Designing a nanobody against a bacterial response regulator

An arginine stands out on one helix of this target, a response regulator transcription factor from Actinomycetota. It offers a binder both a positive charge and a long stalk to pack against, with a leucine and a tyrosine following it in the chain.

The target sequence: MLAELEALVPVAADRRHASRRPDEALTPHEQEVLALVAEGRSNREIADRLYISAKTVSVHVSNILSKLAAGGRTEAVAIARRRGLLKD

The starting nanobody: QVQLQESGGGLVQAGGSLRLSCAVSGISSSFPIMYWYRQAPGKQRELVAIIFSDGFTNYADSAKGRFTISRDNTKNTVYLQMDNLKPEDTAVYYCNALRFGKDYWGQGTQVTVSS

The two are predicted to dock like this:
Amino acid sequence: MLAELEALVPVAADRRHASRRPDEALTPHEQEVLALVAEGRSNREIADRLYISAKTVSVHVSNILSKLAAGGRTEAVAIARRRGLLKD
Amino acid sequence: QVQLQESGGGLVQAGGSLRLSCAVSGISSSFPIMYWYRQAPGKQRELVAIIFSDGFTNYADSAKGRFTISRDNTKNTVYLQMDNLKPEDTAVYYCNALRFGKDYWGQGTQVTVSS
């Protein structure tokens, strides 16, 4: 009678899972942004290298975090390395 | 590994046209982001044009309206069509690929525009 209430508590976890996208594969552009993030480059440095705006880089980073279910850049890089997403 | 070979450079009179080619090999998945740069004697290398993995393009101000970057995915080749050439376009032109954060460069092709 009770265990179902604990199952209902996953609403917060469901919000994290609800942000999962059916298309969890990174786009080619997102792959390049993530590789530059993994090299320790700032959004401004990435923007300069790719000849796009820092705001556009920020959008790409946010999409990457969402697709990887990562809480931040460091976690995203760790996940990507474990999944082999940074290989040439 | 990604490898790049440029061709199509040469001597041309002012007002003329040239088409540069960059043959790309070693691609296992999506096409890399591709750039054309040029470097004139005594000057810093400068961007000319970009073609992104999704096919969107962008140009340096000096190239807009005269140069066109394009890609043929069936031949794995990137082109730079250069029209209405001027003596200040004289430079070594390099293609460059960005893939997984690494830069790959061709050897360059000389373009010389005589007045």
């Amino acid at each position: 009678m009770l265990a179902e209430l604990e199952a209902l508590v996953p609403v917060a976890a469901d919000r994290r899972h609800a942000s999962r996208r059916p298309d969890e594969a990174l786009t080619p552009h997102e792959q390049e942004v993530l590789a530059l993030v993994a090299e320790g480059r700032s959004n401004r440095e990435i923007a300069d290298r790719l000849y796009i705006s820092a705001k556009t880089v920020s959008v790409h980073v946010s999409n990457i975090l969402s697709k990887l279910a990562a809480g931040g850049r460091t976690e995203a890089v760790a996940i990507a390395r474990r999944r082999g997403l940074l290989k040439d | 590994q990604v490898q790049l070979q440029e061709s199509g450079g040469g001597l041309v009179q002012a007002g003329g046209s040239l088409r540069l080619s960059c043959a790309v090999s070693g691609i296992s998945s999506s096409f890399p982001i591709m750039y054309w740069y040029r470097q004139a004697p005594g000057k810093q290398r400068e961007l000319v044009a970009i073609i992104f993995s999704d096919g969107f393009t962008n140009y340096a101000d000096s190239a807009k309206g005269r140069f066109t970057i394009s890609r043929d995915n069936t031949k794995n080749t990137v082109y730079l069509q250069m029209d209405n050439l001027k003596p200040e376009d004289t430079a070594v032109y390099y293609c460059n690929a960005l893939r997984f954060g690494k830069d790959y460069w061709g050897q360059g092709t000389q373009v010389t525009v005589s007045s």

Every structure and binding outcome here was computed, and nothing was measured. Each trial mutated the best design so far, called the baseline. Residues are numbered sequentially along each chain, not by an antibody scheme.

The first trial made F100L in the binder's CDR3 loop, where Phe100 lay against the target's Leu86, Lys87 and Asp88 and made a backbone hydrogen bond to Glu32. As modeled, the mutation appeared to enhance binding, and it joined the baseline. Leu100 kept that bond and touched target Ala35, Lys87 and Asp88, while binder Arg99 gained a salt bridge to target Glu32. A branched aliphatic side chain may fit beside the helix better than a flat ring.

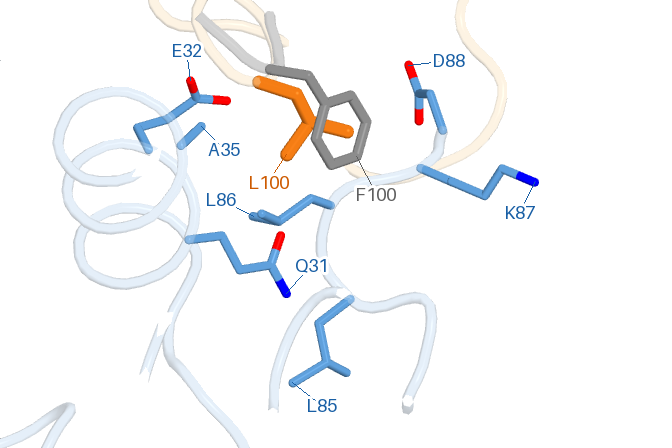
F100L near target Glu32, Ala35 and Leu86 to Asp88, with the old binder laid onto the new pose, the old side chain gray, the new one orange and target residues blue. Here and below, any dashes link polar atoms that lie close in one sampled model; the text counts only contacts that most of the models share.

Next came N96R, at a CDR3 asparagine that hydrogen-bonded to target Arg49. The variant performed far worse than the baseline in the prediction and was dropped. It could not be placed reliably on the target, plausibly because two bulky, positive arginines were forced together.

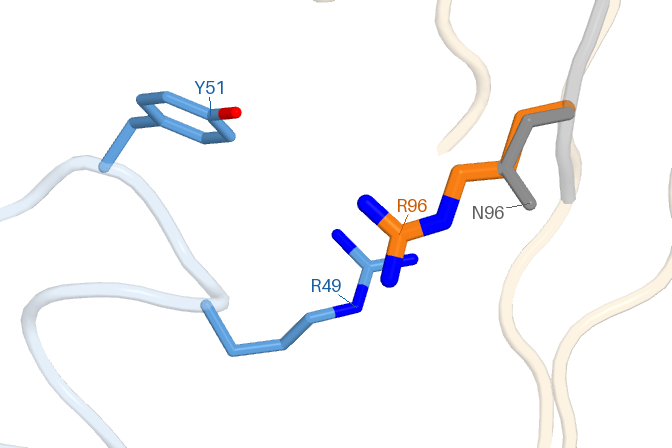
N96R laid onto the earlier pose, beside target Arg49 and Tyr51.

I50A shortened a CDR2 isoleucine that rested on target Tyr51. The result was predicted to be a much looser binder, with no dependable pose, so the isoleucine stayed. Alanine probably left a gap where a larger hydrophobic group had covered the ring.

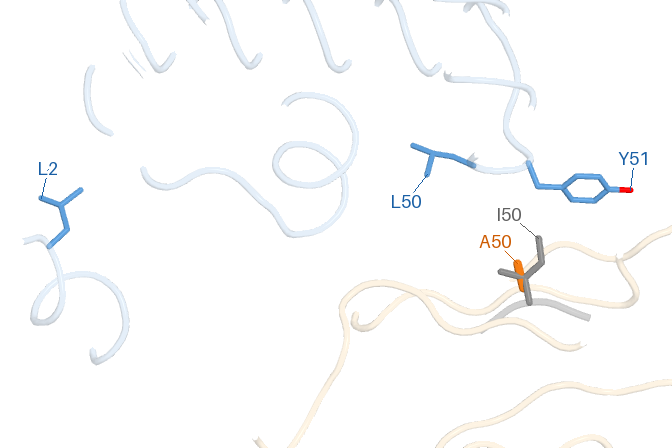
I50A beside target Leu50 and Tyr51.

Y59F removed the hydroxyl from a CDR2 tyrosine that had no lasting contact with the target. With this mutation, recognition was expected to continue essentially unaltered, and it was not kept. The phenylalanine made no lasting contact either, which likely explains the indifference.

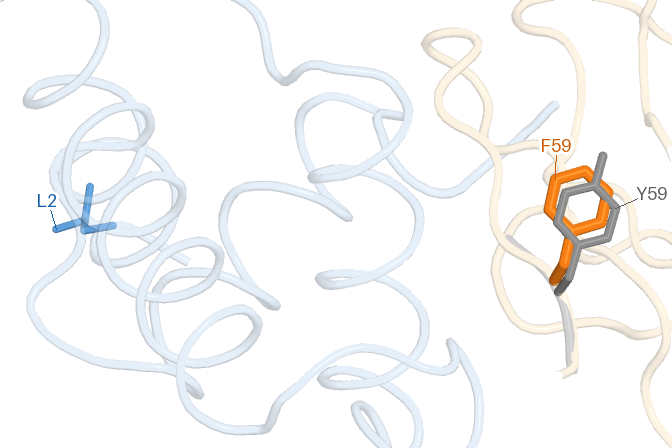
Y59F with target Leu2.

L98D put an acid in place of a CDR3 leucine that leaned on target Arg49. It pushed predicted binding sharply downward and was discarded. No trustworthy pose emerged. An acid near an arginine sounds attractive, but this position may need nonpolar bulk against the arginine's stalk, and target Glu32 is close enough that it could repel an aspartate.

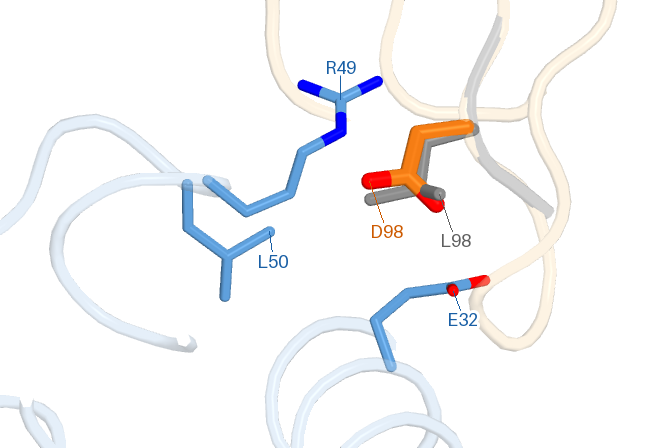
L98D laid onto the earlier pose, with target Glu32, Arg49 and Leu50.

F52L changed a CDR2 phenylalanine that touched the target's His29 and Ile52. Computed binding went up, and this became the baseline. Binder Leu52 kept His29 and traded Ile52 for target Leu50, which binder Ile50 now reached too. Binder Ser53 gained target His29, binder Tyr37 moved its hydrogen bond from target Tyr51 to Arg49, and binder Gly101 lost its backbone bond to target Glu32. Closer engagement of target Leu50 may account for the gain.

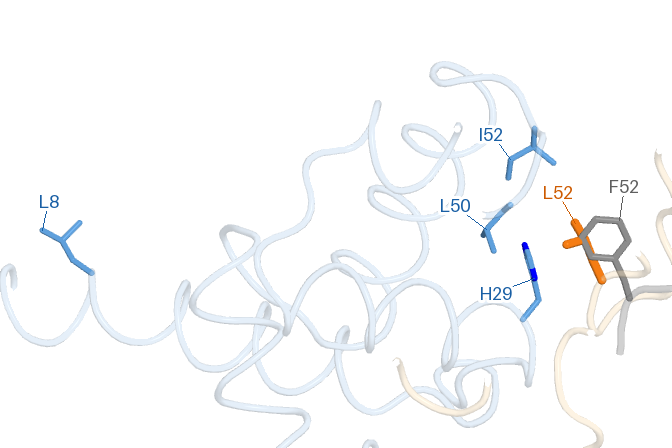
F52L among target His29, Leu50 and Ile52.

The next trial paired S28H with L52F. Binder Ser28, in CDR1, hydrogen-bonded to target Asp88, while Leu52 sat on target His29 and Leu50. In the model, the pair appeared to impair binding and was set aside. His28 only grazed Asp88, and the returning phenylalanine undid the previous trial's contact changes. That reversal could explain the loss without any contribution from the histidine.

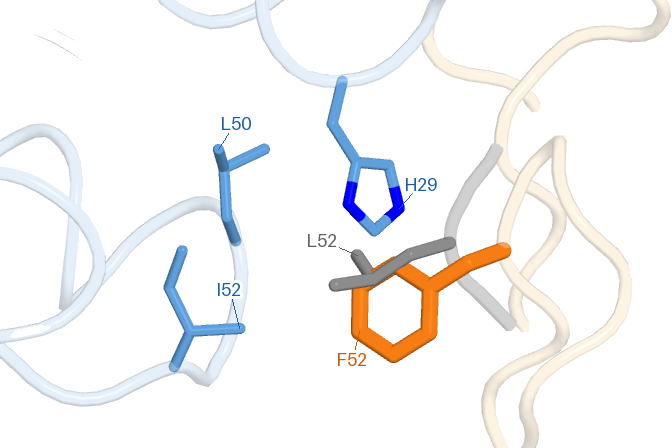
L52F among target His29, Leu50 and Ile52.

S28T added a methyl group to the same serine, the partner of target Asp88. The variant was predicted to perform on par with the baseline, which stood. Threonine kept the hydrogen bond, and its methyl apparently added little.

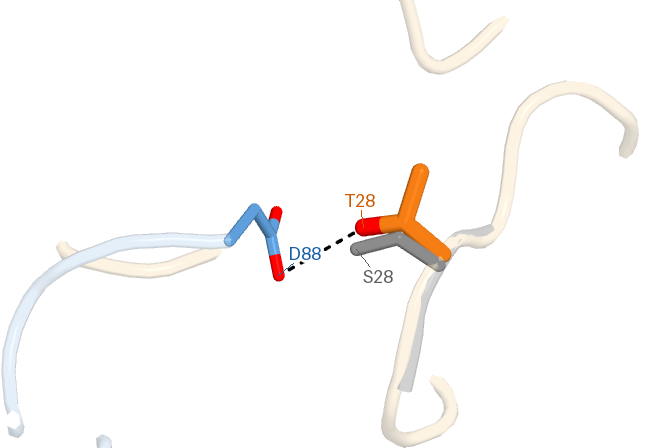
S28T beside target Asp88.

L52M and L100D were then made together. Binder Leu52 touched target His29 and Leu50, and Leu100 by now nestled among target Gln31, Ala35, Leu86, Lys87 and Asp88. The outcome was a far looser predicted binder with no reliable pose, and both leucines stayed. An aspartate between target Glu32 and Asp88 is a reasonable suspect, though its effect cannot be separated from the methionine's.

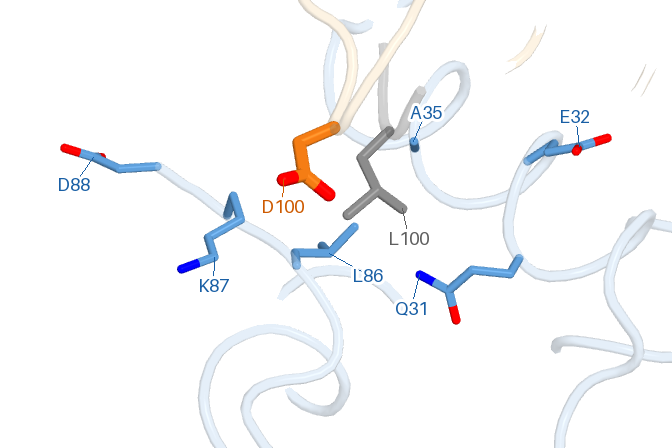
L100D among target Gln31, Glu32, Ala35 and Leu86 to Asp88.

D54E lengthened a CDR2 aspartate that just brushed target His29. Modeled recognition remained about the same, so the baseline did too. Glutamate settled against His29, but binder Leu98 lost its contact with target Arg49, and the two changes may have offset each other.

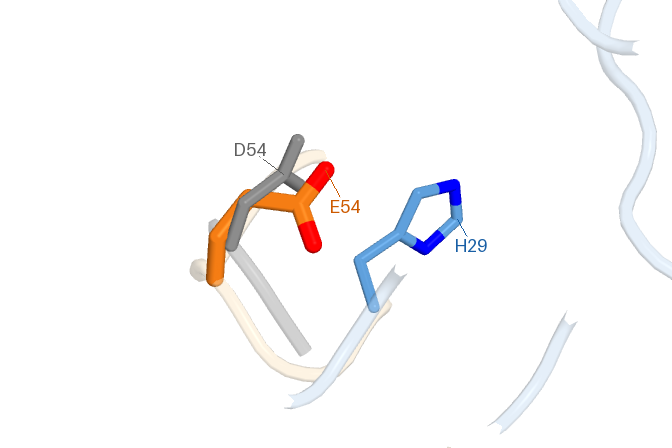
D54E beside target His29.

S53K replaced a small CDR2 serine tucked against target Pro28 and His29. It drove predicted binding steeply down and was rejected. With no credible pose to inspect, the likeliest inference is that a long, charged lysine had too little room against the helix.

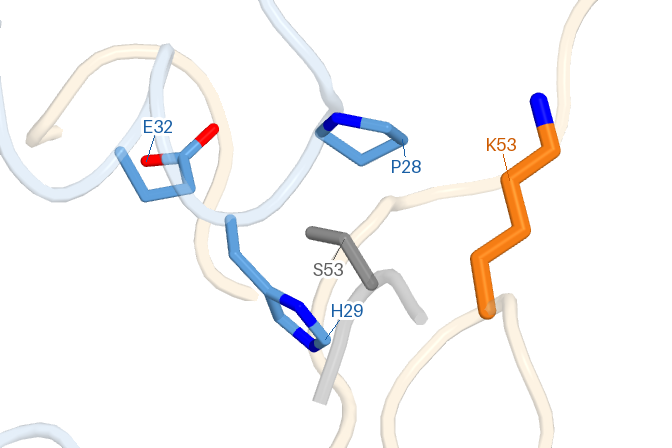
S53K near target Pro28, His29 and Glu32.

Another trial combined S28T with L100S, altering the serine bonded to target Asp88 and the leucine lodged between target Ala35 and the chain's end. Computed binding was far down against the baseline, and neither mutation was kept. Ser100 retained only the backbone bond to target Glu32, while binder Thr28 and Arg99 both let go of Asp88. Since S28T alone had been neutral, the loss of leucine's packing was probably responsible.

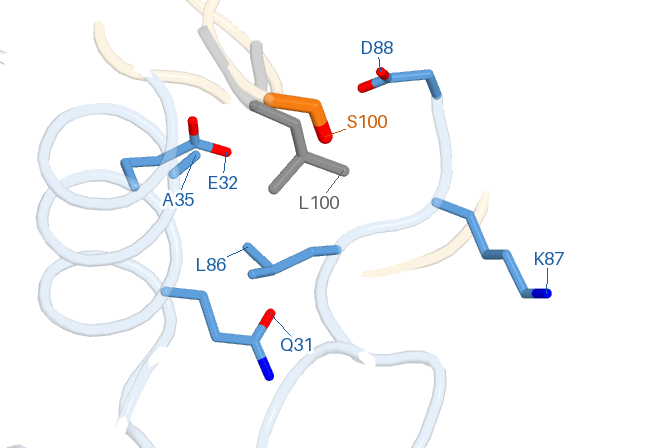
L100S among target Gln31, Glu32, Ala35 and Leu86 to Asp88.

S28W put a large ring in place of the binder hydroxyl that bonded to target Asp88. As modeled, it appeared to leave binding about unaffected, and serine was retained. Trp28 hardly met Asp88, and binder Arg99 and Leu100 stopped packing on that residue, but binder Ser29 gained a backbone hydrogen bond to it. This edge of the interface seems able to swap one contact for another.

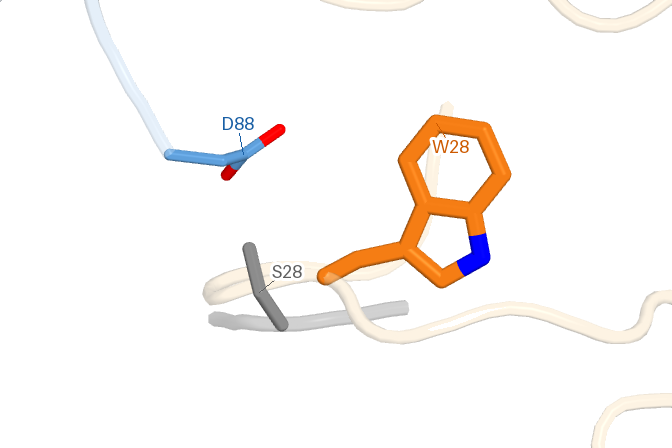
S28W beside target Asp88.

I33N made a polar residue of the CDR1 isoleucine lying against target Glu32. The variant performed much worse than the baseline in the prediction and was dropped. Asn33 did hydrogen-bond to Glu32, but the pose shifted: binder Ser30 left target Pro28, and binder Tyr35 and Tyr37 lost hydrogen bonds to target Arg49. The isoleucine's bulk probably helped seat the whole nanobody, a role one new bond could not replace.

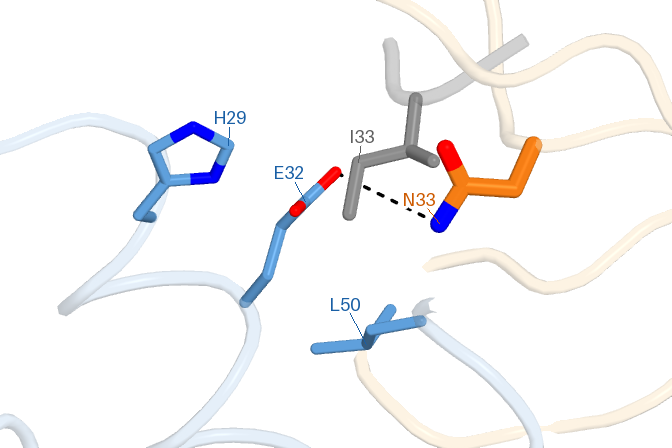
I33N near target His29, Glu32 and Leu50.

L100M and D103R changed two CDR3 residues, the leucine beside target Ala35 and an aspartate salt-bridged to target Arg49. The resulting binder was predicted to be far looser, lacked a convincing pose and was not carried forward. Reversing the charge facing Arg49 would be expected to hurt, although the methionine may have contributed.

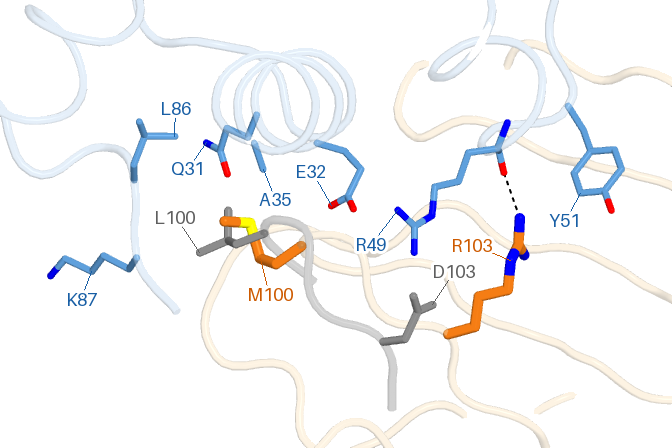
L100M and D103R with target residues including Glu32, Ala35, Arg49 and Tyr51.

I50L moved a branch point in the binder isoleucine that spanned target Leu50 and Tyr51. With that mutation, recognition was expected to deteriorate, so isoleucine stayed. The new leucine touched only Tyr51. Taken with the alanine result, this suggests that shape matters here as well as hydrophobicity.

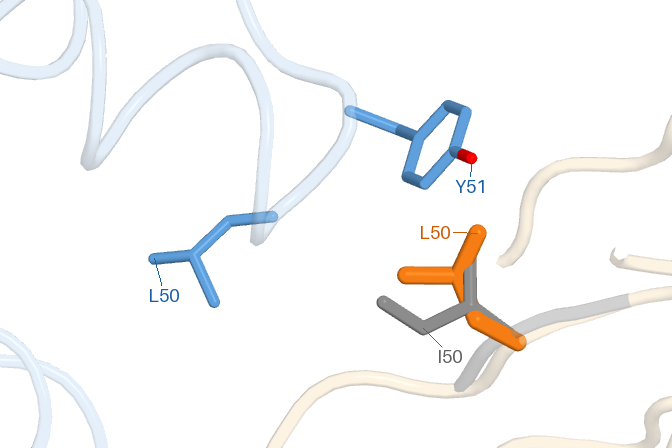
I50L beside target Leu50 and Tyr51, with the old binder laid onto the new pose.

N96E and G101A came together in CDR3. Asn96 hydrogen-bonded to target Arg49, and Gly101 skimmed target Glu32, Ala35, Leu36 and Glu39. The pair pushed predicted binding upward and entered the baseline. Glu96 formed a salt bridge with Arg49, and Ala101 pressed against Ala35 and Glu39. Binder Asp54 also settled on target His29, while binder Tyr37 lost its bond to Arg49. Both the charge pairing and the added methyl could have helped, but neither was tested alone.

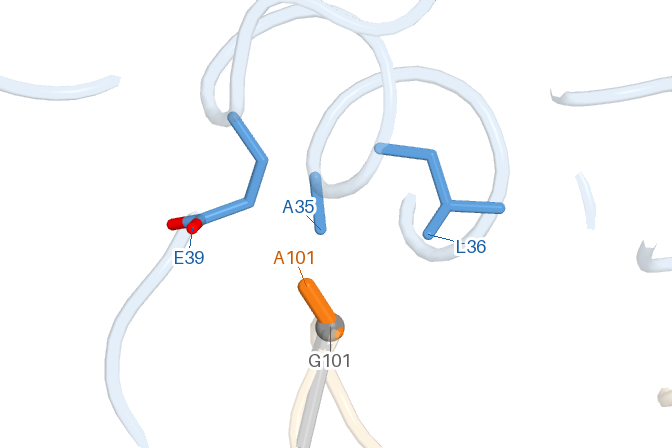
G101A beside target Ala35, Leu36 and Glu39.

L52Y placed a phenol ring where the binder's leucine touched target His29 and Leu50. Computed binding was roughly flat, and leucine was kept. Tyr52 rested on His29 and hydrogen-bonded to the backbone of target Leu50 and Tyr51. Other contacts came and went: binder Tyr37 regained its bond to Tyr51, for example, while binder Ser30 and Ser53 left target Pro28. The hydroxyl's bonds may explain why tyrosine matched leucine where phenylalanine, in an earlier baseline, had not.

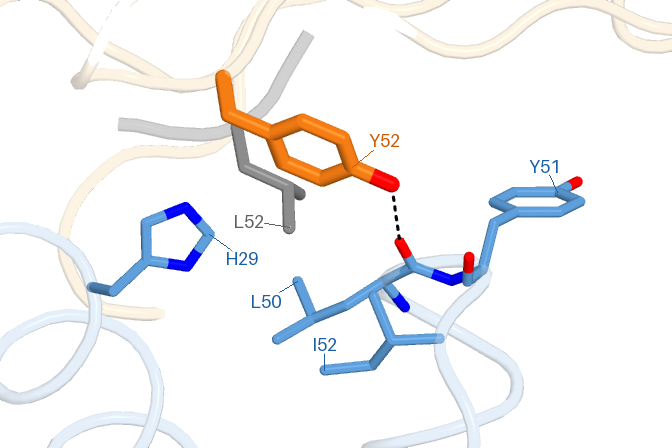
L52Y among target His29, Leu50, Tyr51 and Ile52.

The best design overall carried F52L, N96E, F100L and G101A. It had a confidently modeled interface and was predicted to bind far better than the starting nanobody.

Its sequence: QVQLQESGGGLVQAGGSLRLSCAVSGISSSFPIMYWYRQAPGKQRELVAIILSDGFTNYADSAKGRFTISRDNTKNTVYLQMDNLKPEDTAVYYCEALRLAKDYWGQGTQVTVSS

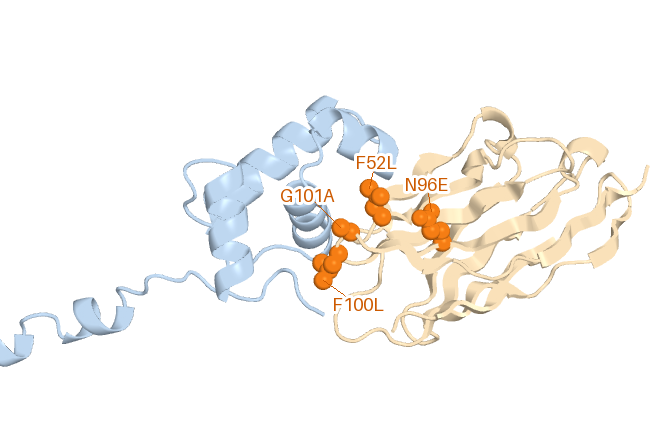
The final complex, with the target pale blue, the binder pale orange and the side chains from F52L, N96E, F100L and G101A as orange spheres.

For this target, the predictions favor surrounding its Arg49 with acids at binder positions 96 and 103, a leucine at 98 and the hydrogen-bonding Tyr35. They also favor well-fitted hydrophobic side chains on the binder: Ile33 against target Glu32, Ile50 across target Leu50 and Tyr51, and Leu100 between target Ala35 and the chain's end, with a small Ala101 alongside. Binder position 52 does best with leucine or tyrosine, both of which engage target Leu50, while positions 28, 54 and 59 tolerated the single mutations tried.

The predictions argue against positive charge facing target Arg49, a long lysine at binder position 53, and shrinking or reshaping binder Ile50. They also disfavor short polar replacements at binder positions 33, 98 and 100, even where a new hydrogen bond or salt bridge looks within reach.